Client: My target is a putative bacterial cytochrome c, and I have a 92-residue minibinder for it.

Target sequence: MKSKTLLTLALLALGTTQAQAGDPASGEALYGDVCAACHGPTGKGMASYPRIAGKEADYLTDRLITYRAGERVGPNSMLMIPMAADLSDTDIANLAAYLSGG

Starting design: GAEKIKRIIKDLIKEVAPIAIRISLTEMYRPDKGKRSFIVHIFAKTLEDAEKIAEKFKEKLSGLKEVELVVVVRMPEPDSVLVTVLVVLKPQ

Structure prediction before any mutation:
């Protein structure tokens, strides 16, 4: 029995996790659909809803992950927790890229 | 389903309109998640009116089998009280 090297089929290196860089255009679209009703059309705040445009991407990412996990951050987190509950990691990266660039 | 809940929300908006300064309804849909939500913003002139509005929305929408969650928050504004109603629907 001749052994054959099957290492050439290892091109499916599915074990590599890629950190997804955020896409601001996708973030803008999602922001308009889900976030703008409260935070304003460009994230500058509206009524008692805070400004979130221009914050650091890591800050935005960490805050959205915290809300998605169901953790309260401040007195009005009751709205943000359900709003963040269904955000994927890609969604969060896209939103952070969009909002931090603004 | 979602059209029933949207109609109920619109009827509530009509009912509270006489004591509201401004009202908006936003529908949010995530087709990739099969998830639909509504945000209603109602600006009331007084805290008493805001409380009436909040109770009407909460009473009517809570307990409907299509609704997963109702959140109502009242926020003071310079010349009004903002009532925010979030309605999260169960997936179809």
């Amino acid at each position: 029995m001749k052994s054959k090297t099957l290492l050439t089929l290892a091109l499916l290196a599915l074990g590599t996790t890629q950190a997804q860089a955020g896409d601001p255009a996708s973030g803008e679209a999602l922001y308009g659909d889900v976030c703008a009703a409260c935070h304003g059309p460009t994230g500058k705040g509206m009524a008692s809803y805070p400004r979130i445009a221009g914050k650091e991407a890591d800050y935005l990412t960490d805050r959205l992950i915290t809300y998605r996990a169901g953790e309260r951050v401040g007195p009005n987190s009751m709205l943000m927790i359900p709003m963040a509950a269904d955000l994927s990691d890609t969604d969060i990266a896209n939103l952070a890229a969009y909002l931090s660039g603004g | 389903g979602a059209e029933k809940i949207k109609r109920i929300i619109k009827d509530l908006i009509k009912e509270v309109a006489p004591i509201a300064i401004r009202i908006s309804l936003t529908e949010m849909y995530r087709p990739d998640k099969g998830k639909r939500s509504f945000i209603v913003h109602i600006f009331a002139k007084t805290l008493e009116d805001a409380e009436k509005i909040a109770e009407k929305f909460k009473e009517k929408l809570s307990g409907l089998k299509e609704v997963e969650l109702v959140v109502v928050v009242r926020m003071p504004e310079p010349d009004s009280v903002l009532v925010t109603v979030l309605v999260v629907l169960k997936p179809q």

How does the design sit?

Consultant: The structures and effects on binding that I describe are all computed, not measured. The binder presents four strands to the target. On strand 1, Thr26 and Met28 lie against the target's helical Ala37, Val34 and Met83. The binder's Arg30 and Lys35 pair with target Asp91 and Asp86, and its His41 meets target Cys38 and Tyr49. Strands 3 and 4 cover the target's helical Met78, Leu79, Pro82 and Met83 and reach its loop from Ala47 to Tyr49.

Each variant is compared with the template, meaning the best design so far. Mutations are always in the binder.

Client: What does p.Arg30Ser do?

Consultant: Computed binding goes down. From strand 1, arginine lies against target Leu30 and forms a salt bridge with Asp91. Serine is short and uncharged, and keeps no stable contact with the target. The likely cost is the loss of both reach and charge, and the starting design remains the template.

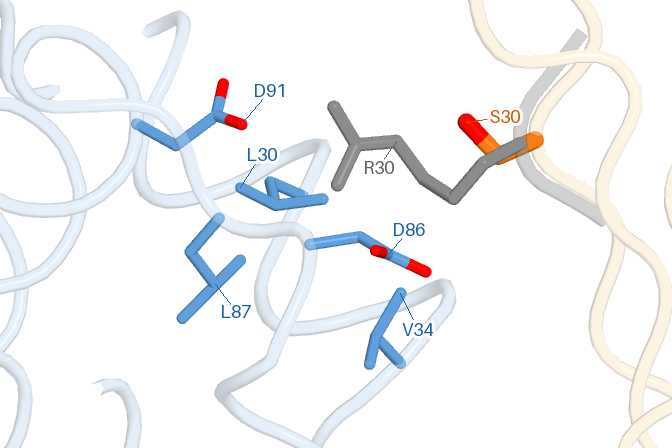
The p.Arg30Ser site near target Leu30 and Asp91, with the old side chain gray, the new one orange and target residues blue. Only one of the repeated predictions is pictured each time, with dashes for its possible hydrogen bonds; only those that persist from model to model count as bonds in the text.

Client: And p.Lys35Arg?

Consultant: The calculation favors it. This strand 2 position forms a salt bridge with Asp86, in a target loop, with either side chain. Arginine's broad guanidinium group may give better hydrogen-bond geometry with the carboxylate, though the contacts alone don't show why it does better. Arg35 goes into the template.

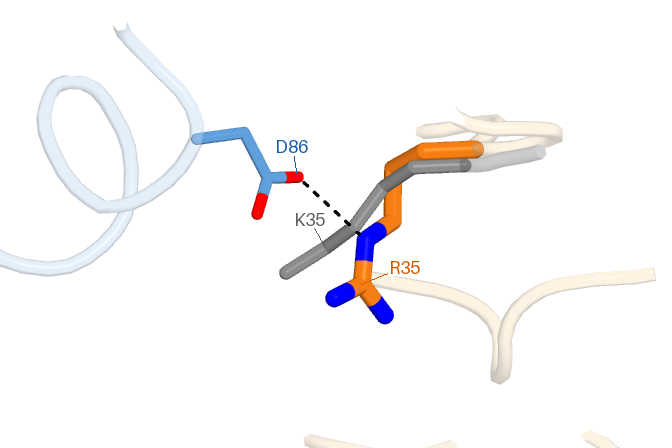
Close-up of p.Lys35Arg with target Asp86.

Client: What about p.Leu82Val?

Consultant: It is a much poorer predicted binder. Leucine, on strand 4, only grazes target Ala47 and Tyr49. The shorter valine loses even that, and the binder's Phe43 comes away from Ala47. Leucine may therefore support neighboring packing more than its own light contact suggests.

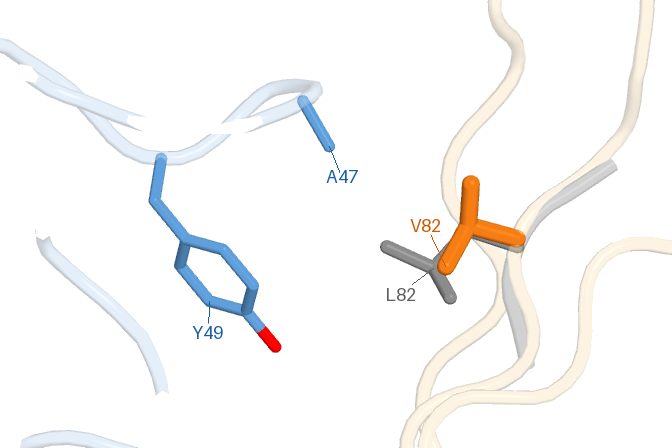
Close-up of p.Leu82Val with target Ala47 and Tyr49.

Client: How does p.Arg30Gln fare?

Consultant: Computed binding falls sharply. In the current template, arginine touches target Leu30 and Val34 and pairs with Asp91. Neutral glutamine keeps only Val34. The binder's Lys33 picks up a salt bridge to Asp91, but that apparently cannot replace what arginine supplies.

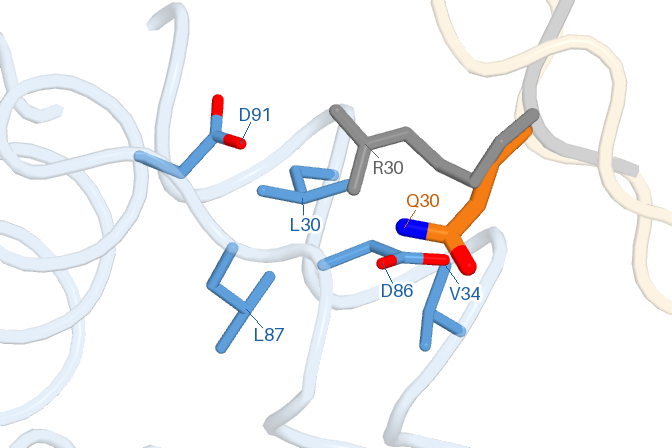
The p.Arg30Gln site beside target Leu30, Val34 and Asp91.

Client: Suppose p.Leu69Gln and p.Thr84Pro go in together?

Consultant: That variant is a better predicted binder. On strand 3, Gln69 only brushes target Pro82, where leucine packed. On strand 4, proline gives up threonine's hydrogen bond to target Tyr49 but rests against both Tyr49 and Leu79, and the binder's Leu86 gains contact with Leu79. A compact nonpolar ring may suit this patch, although neither mutation can be credited alone. Both join Arg35 in the template.

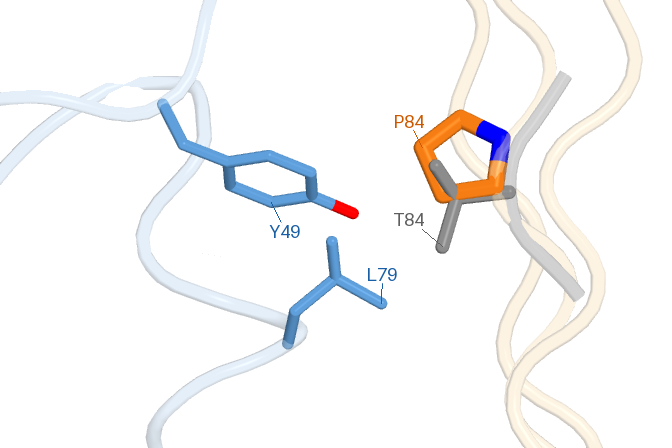
Close-up of p.Thr84Pro with target Tyr49 and Leu79.

Client: What happens with p.Thr26Ser and p.Pro84Ile?

Consultant: The pair is strongly disfavored by the calculation. Without threonine's methyl group, position 26 on strand 1 scarcely reaches target Ala37. Isoleucine meets Tyr49 and Leu79 just as proline does, but the binder's His41 loses target Cys38. The cause could be thinner packing at 26, a different shape at 84, or both.

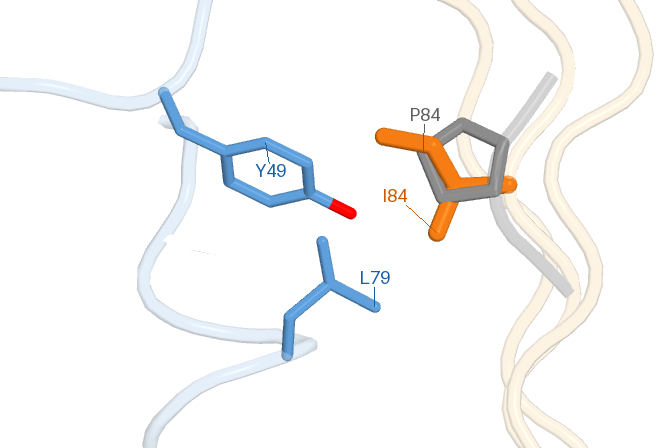
The p.Pro84Ile site with target Tyr49 and Leu79.

Client: And p.Phe43Met with p.Leu86Gln?

Consultant: Predicted binding drops steeply, and no reliable pose emerges. In the template, Phe43 on strand 2 rests on target Ala47, while Leu86 on strand 4 sits against Leu79, Pro82 and Met83. A polar amide seems ill suited to that hydrophobic surface, but the loss of the aromatic ring could matter too.

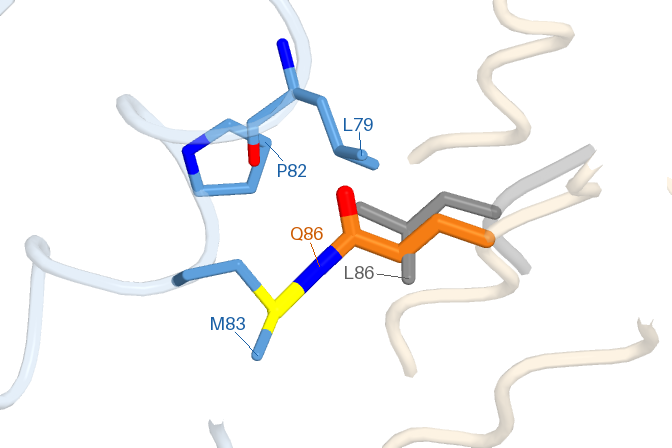
Close-up of p.Leu86Gln with target Leu79, Pro82 and Met83.

Client: How about p.Tyr29Glu with p.Phe43Tyr?

Consultant: This is a far poorer predicted binder. Position 29, on strand 1, is marginal either way, though glutamate brings a negative charge near target Asp33. Tyr43, with its added hydroxyl, only skims Ala47, where phenylalanine packed. The binder's Met28 gains target Ala37, but His41 leaves Cys38 and Glu77 loses its hydrogen bond to the Ser48 backbone. Either mutation might disturb the fit.

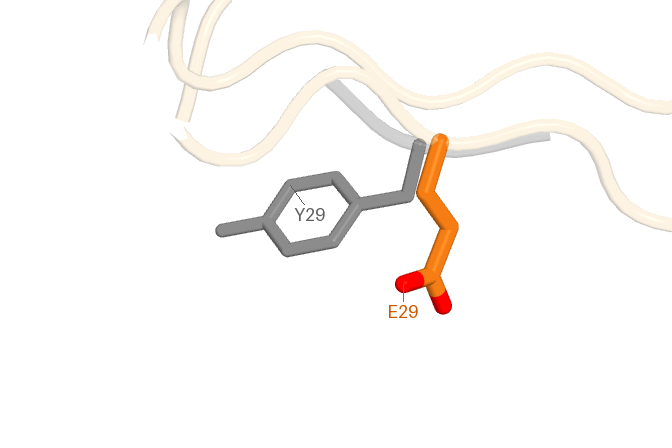
Close-up of p.Tyr29Glu, with no target residue near enough to be drawn.

Client: What do p.Met28Ser and p.Arg35Lys give?

Consultant: Computed binding goes down a long way. Methionine spans target Val34 and Met83. Serine still touches Val34 and hydrogen-bonds to the backbone of Asp33 and Val34, but it cannot reach Met83. Lys35 keeps the Asp86 salt bridge, though it undoes an earlier gain. Some new contacts form elsewhere, while those with target Ala37, Cys38 and Met78 are lost. Added hydrogen bonds evidently need not mean a better predicted fit.

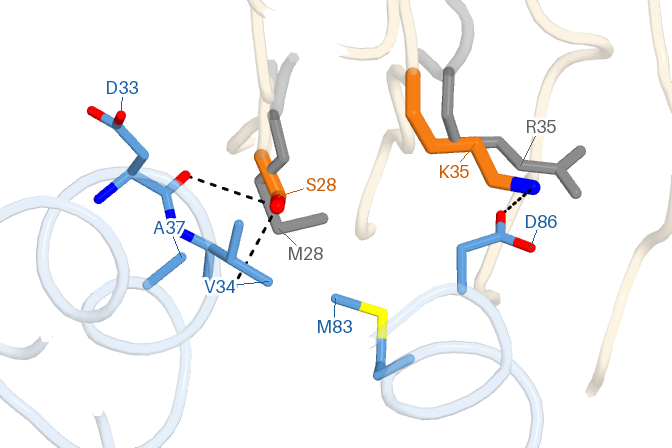
The p.Met28Ser and p.Arg35Lys sites with target Asp33, Val34, Met83 and Asp86.

Client: And p.Ile39Glu with p.Val71Ile?

Consultant: The calculation heavily disfavors them and cannot place the binder with confidence. Ile39, on strand 2, lies at the fringe of target Ala37, Cys38 and Tyr49, and Val71, on strand 3, sits against Met78 and Leu79. Glutamate might bury an unpaired charge, or isoleucine might crowd the helix. Without a dependable structure, both are guesses.

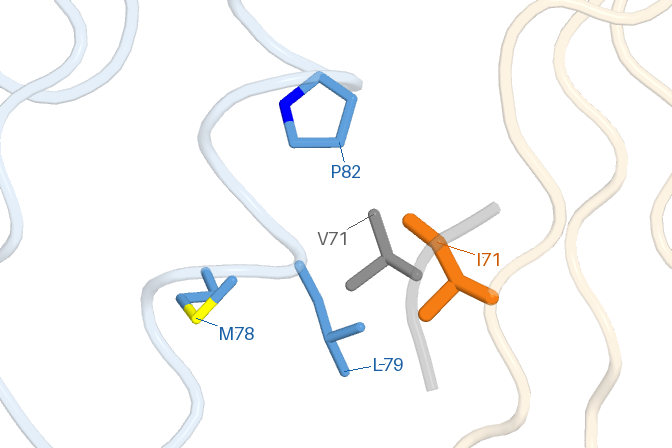
Close-up of p.Val71Ile with target Met78, Leu79 and Pro82.

Client: What if p.Arg30Gln is combined with p.Leu86Met?

Consultant: Predicted binding is far weaker, with no trustworthy arrangement of the complex. Glutamine removes the charge that pairs with target Asp91, and it was already strongly disfavored alone on an earlier template. We therefore learn little about whether flexible methionine could replace leucine against Leu79, Pro82 and Met83.

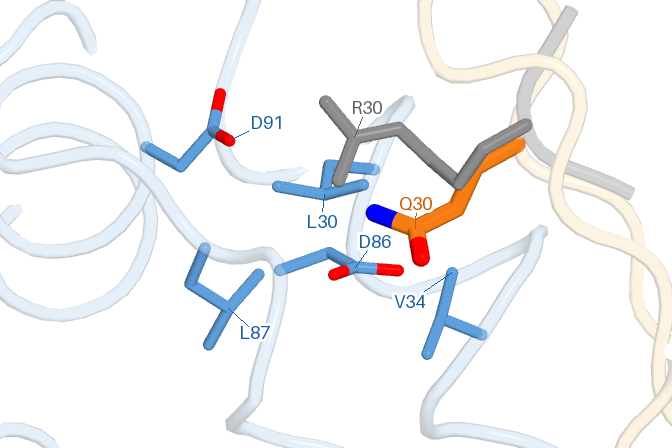
Close-up of p.Arg30Gln with target Leu30, Val34 and Asp91.

Client: What comes of p.Glu77Asp with p.Leu86Tyr?

Consultant: Computed binding plunges, and the pose is again uncertain. Glu77, on strand 3, touches target Ala47 and hydrogen-bonds to both the side chain and backbone of Ser48. Aspartate keeps the charge but may fall short of those partners. Tyrosine may also be too bulky for leucine's place on the target helix.

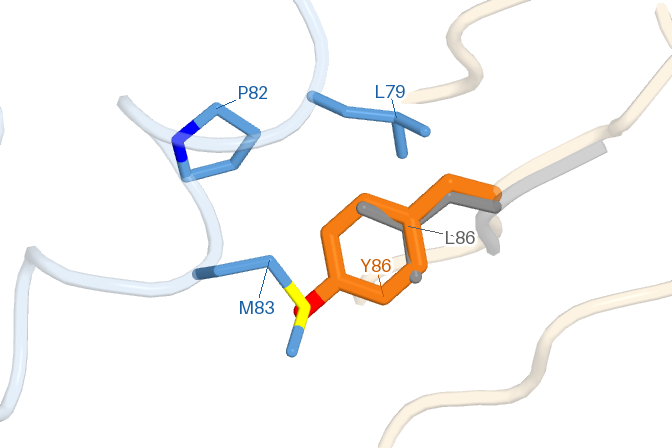
The p.Leu86Tyr site with target Leu79, Pro82 and Met83.

Client: How do p.Arg30Lys and p.Pro76Gln compare?

Consultant: They make a poorer predicted binder. Lysine keeps target Leu30 and the Asp91 salt bridge, but trades Val34 for Asp86 and Leu87. The binder's Asp32 also comes close to Asp91, a potentially repulsive pairing. On strand 3, Gln76 lacks the backbone hydrogen bond to target Ser48 seen with proline. Keeping the charge at 30 is not enough in this combination.

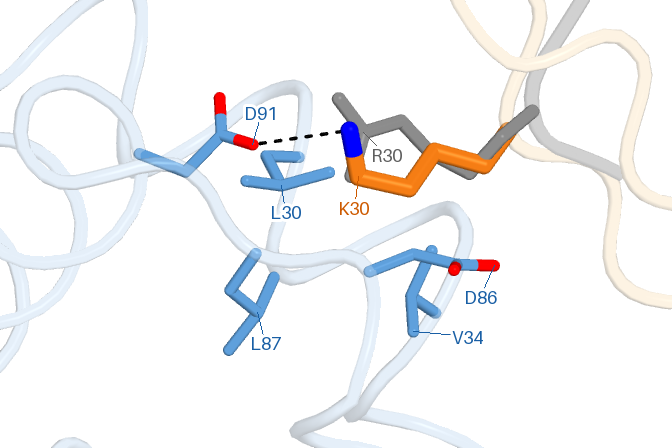
Close-up of p.Arg30Lys with target Leu30, Asp86, Leu87 and Asp91.

Client: And p.Val73Tyr with p.Val88Ala?

Consultant: Computed binding goes down substantially. Val73, on strand 3, touches target Leu79. Tyrosine extends that to Asn76 and Met78 and hydrogen-bonds to the backbone of Pro75 and Asn76. However, the binder's Val71 loses Met78 and Leu79, and His41 loses Cys38. Ala88, on strand 4, gives up valine's faint contact with Pro82. The large ring may displace its neighbors, though its effect is not isolated.

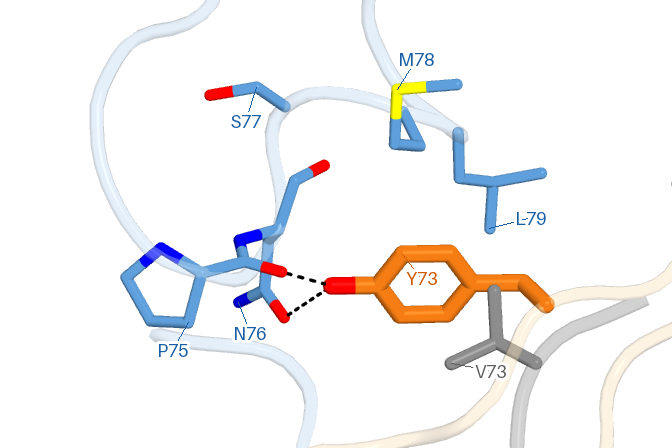
Close-up of p.Val73Tyr with target Pro75, Asn76, Met78 and Leu79.

Client: What about p.Met28Trp with p.Pro76Lys?

Consultant: The calculation disfavors this variant by a wide margin. Tryptophan still meets target Val34 and Met83, and Lys76 keeps the backbone hydrogen bond to Ser48, so the local contacts don't explain it. Elsewhere, the binder's Arg30 loses Val34 and His41 loses Cys38, perhaps because of tryptophan's bulk or a looser backbone without proline.

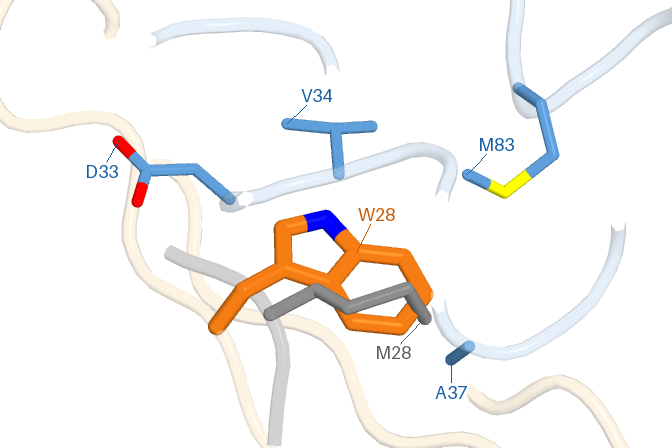
The p.Met28Trp site with target Val34, Ala37 and Met83.

Client: What does p.Arg35Gln do?

Consultant: It is a much poorer predicted binder, with no convincing pose. Glutamine can donate hydrogen bonds but cannot form arginine's salt bridge to target Asp86. As this is the only mutation, it suggests that the charge pair helps hold the modelled complex in place.

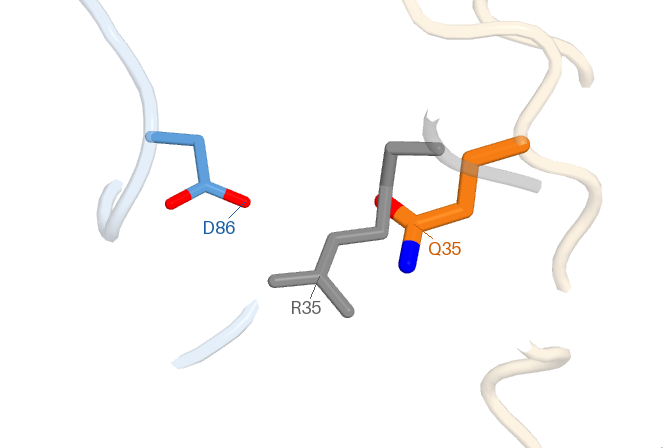
Close-up of p.Arg35Gln with target Asp86.

Client: And p.Arg30Leu?

Consultant: Here computed binding falls markedly. Leucine packs against target Val34, Asp86 and Leu87, but loses the target's Leu30 and the Asp91 salt bridge. The binder's His41 also leaves Cys38, and Glu77 lets go of the Ser48 backbone. Hydrophobic contact alone seems a poor substitute for a long, charged side chain.

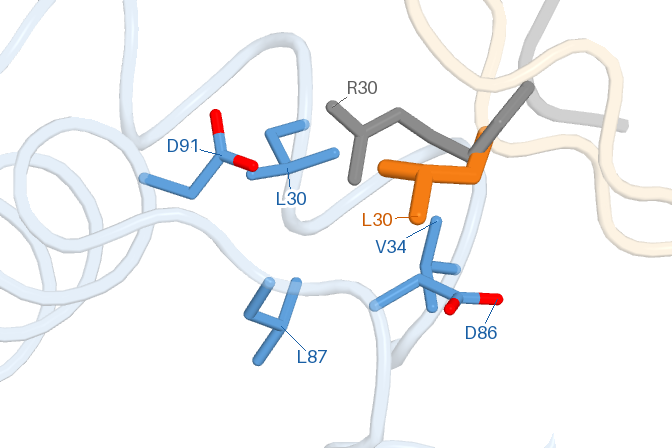
Close-up of p.Arg30Leu with target Val34, Asp86, Leu87 and Asp91.

Client: How do p.Arg35His and p.Met75Asp fare?

Consultant: Together they are strongly disfavored by the calculation. Histidine, usually neutral, touches and hydrogen-bonds to target Asp86 without a salt bridge. On strand 3, Asp75 replaces methionine's packing against target Ser48 with a hydrogen bond, while the binder's Glu77 loses its own hydrogen bonds to that serine. The neighboring acids may be competing. Some new packing appears, but His41 loses Cys38, and the two mutations' effects cannot be separated.

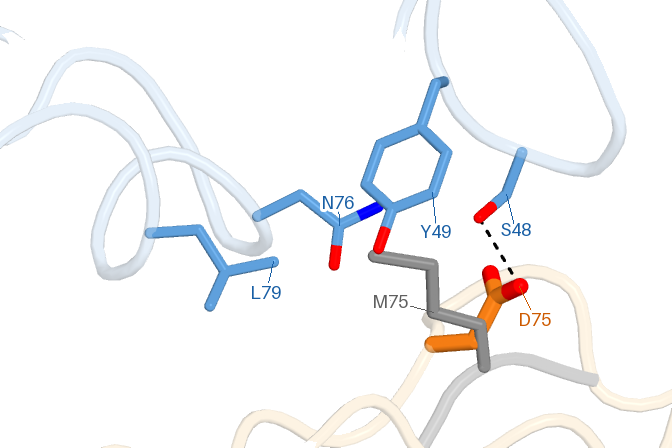
The p.Met75Asp site with target Ser48, Tyr49, Asn76 and Leu79.

Client: What happens with p.Arg35Leu?

Consultant: Computed binding is greatly reduced. Leucine lies against target Asp86 but offers nothing to balance its charge. The binder also loses His41's contact with Cys38, Val71's with Met78 and Glu77's hydrogen bond to the Ser48 backbone. As with glutamine, the missing salt bridge is the probable cause.

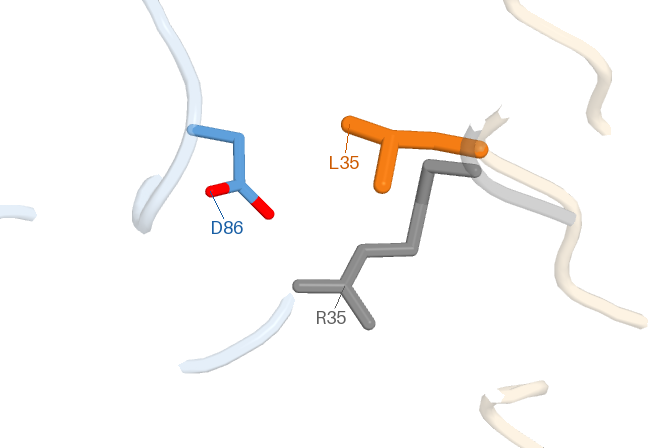
Close-up of p.Arg35Leu with target Asp86.

Client: Which design is best overall?

Consultant: It is the template carrying p.Lys35Arg, p.Leu69Gln and p.Thr84Pro. It is a far better predicted binder than the starting design, and its interface is modelled with confidence.

Final design: GAEKIKRIIKDLIKEVAPIAIRISLTEMYRPDKGRRSFIVHIFAKTLEDAEKIAEKFKEKLSGLKEVEQVVVVRMPEPDSVLVPVLVVLKPQ

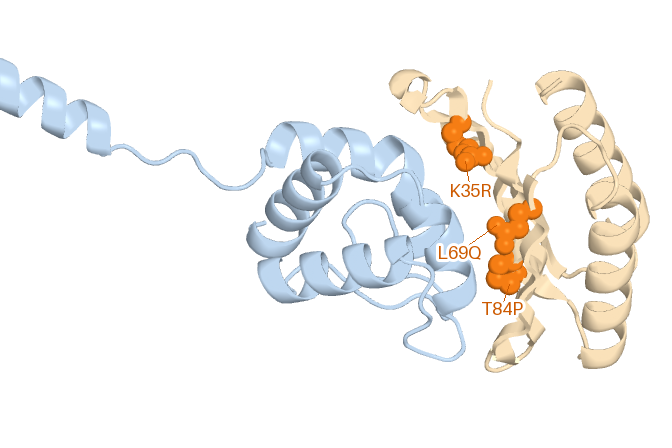
The whole final complex, with the target pale blue, the binder pale orange and side chains that differ from the start shown as orange spheres.

Client: So what does this target want from a binder?

Consultant: The predictions favor long, positive side chains at binder positions 30 and 35, facing target Asp91 and Asp86. Arginine does best at both, and the evidence is clearest here because it comes from single mutations.

They also favor modestly sized, largely nonpolar residues over the target's helices: binder Thr26 on Ala37, Met28 on Val34 and Met83, and Val71, Val73, Pro84 and Leu86 around Leu79. At the target's Ala47 to Tyr49 loop, the preferred design has binder Phe43 and Met75 for packing, and His41, Glu77 and the Pro76 backbone for hydrogen bonds. Most of these preferences rest on paired mutations and are less certain, and His41 is never varied, though its contact with target Cys38 disappears in many disfavored variants.

The predictions argue against neutral residues at 30 or 35 and against shortening the binder's Leu82, despite its light contact. More tentatively, they discourage large aromatics at 28, 73 or 86, polar replacements at 28 or 86, and new acids at 29, 39 or 75. Above all, they favor keeping both salt bridges and the packing between them intact over adding a hydrogen bond that disturbs its neighbors.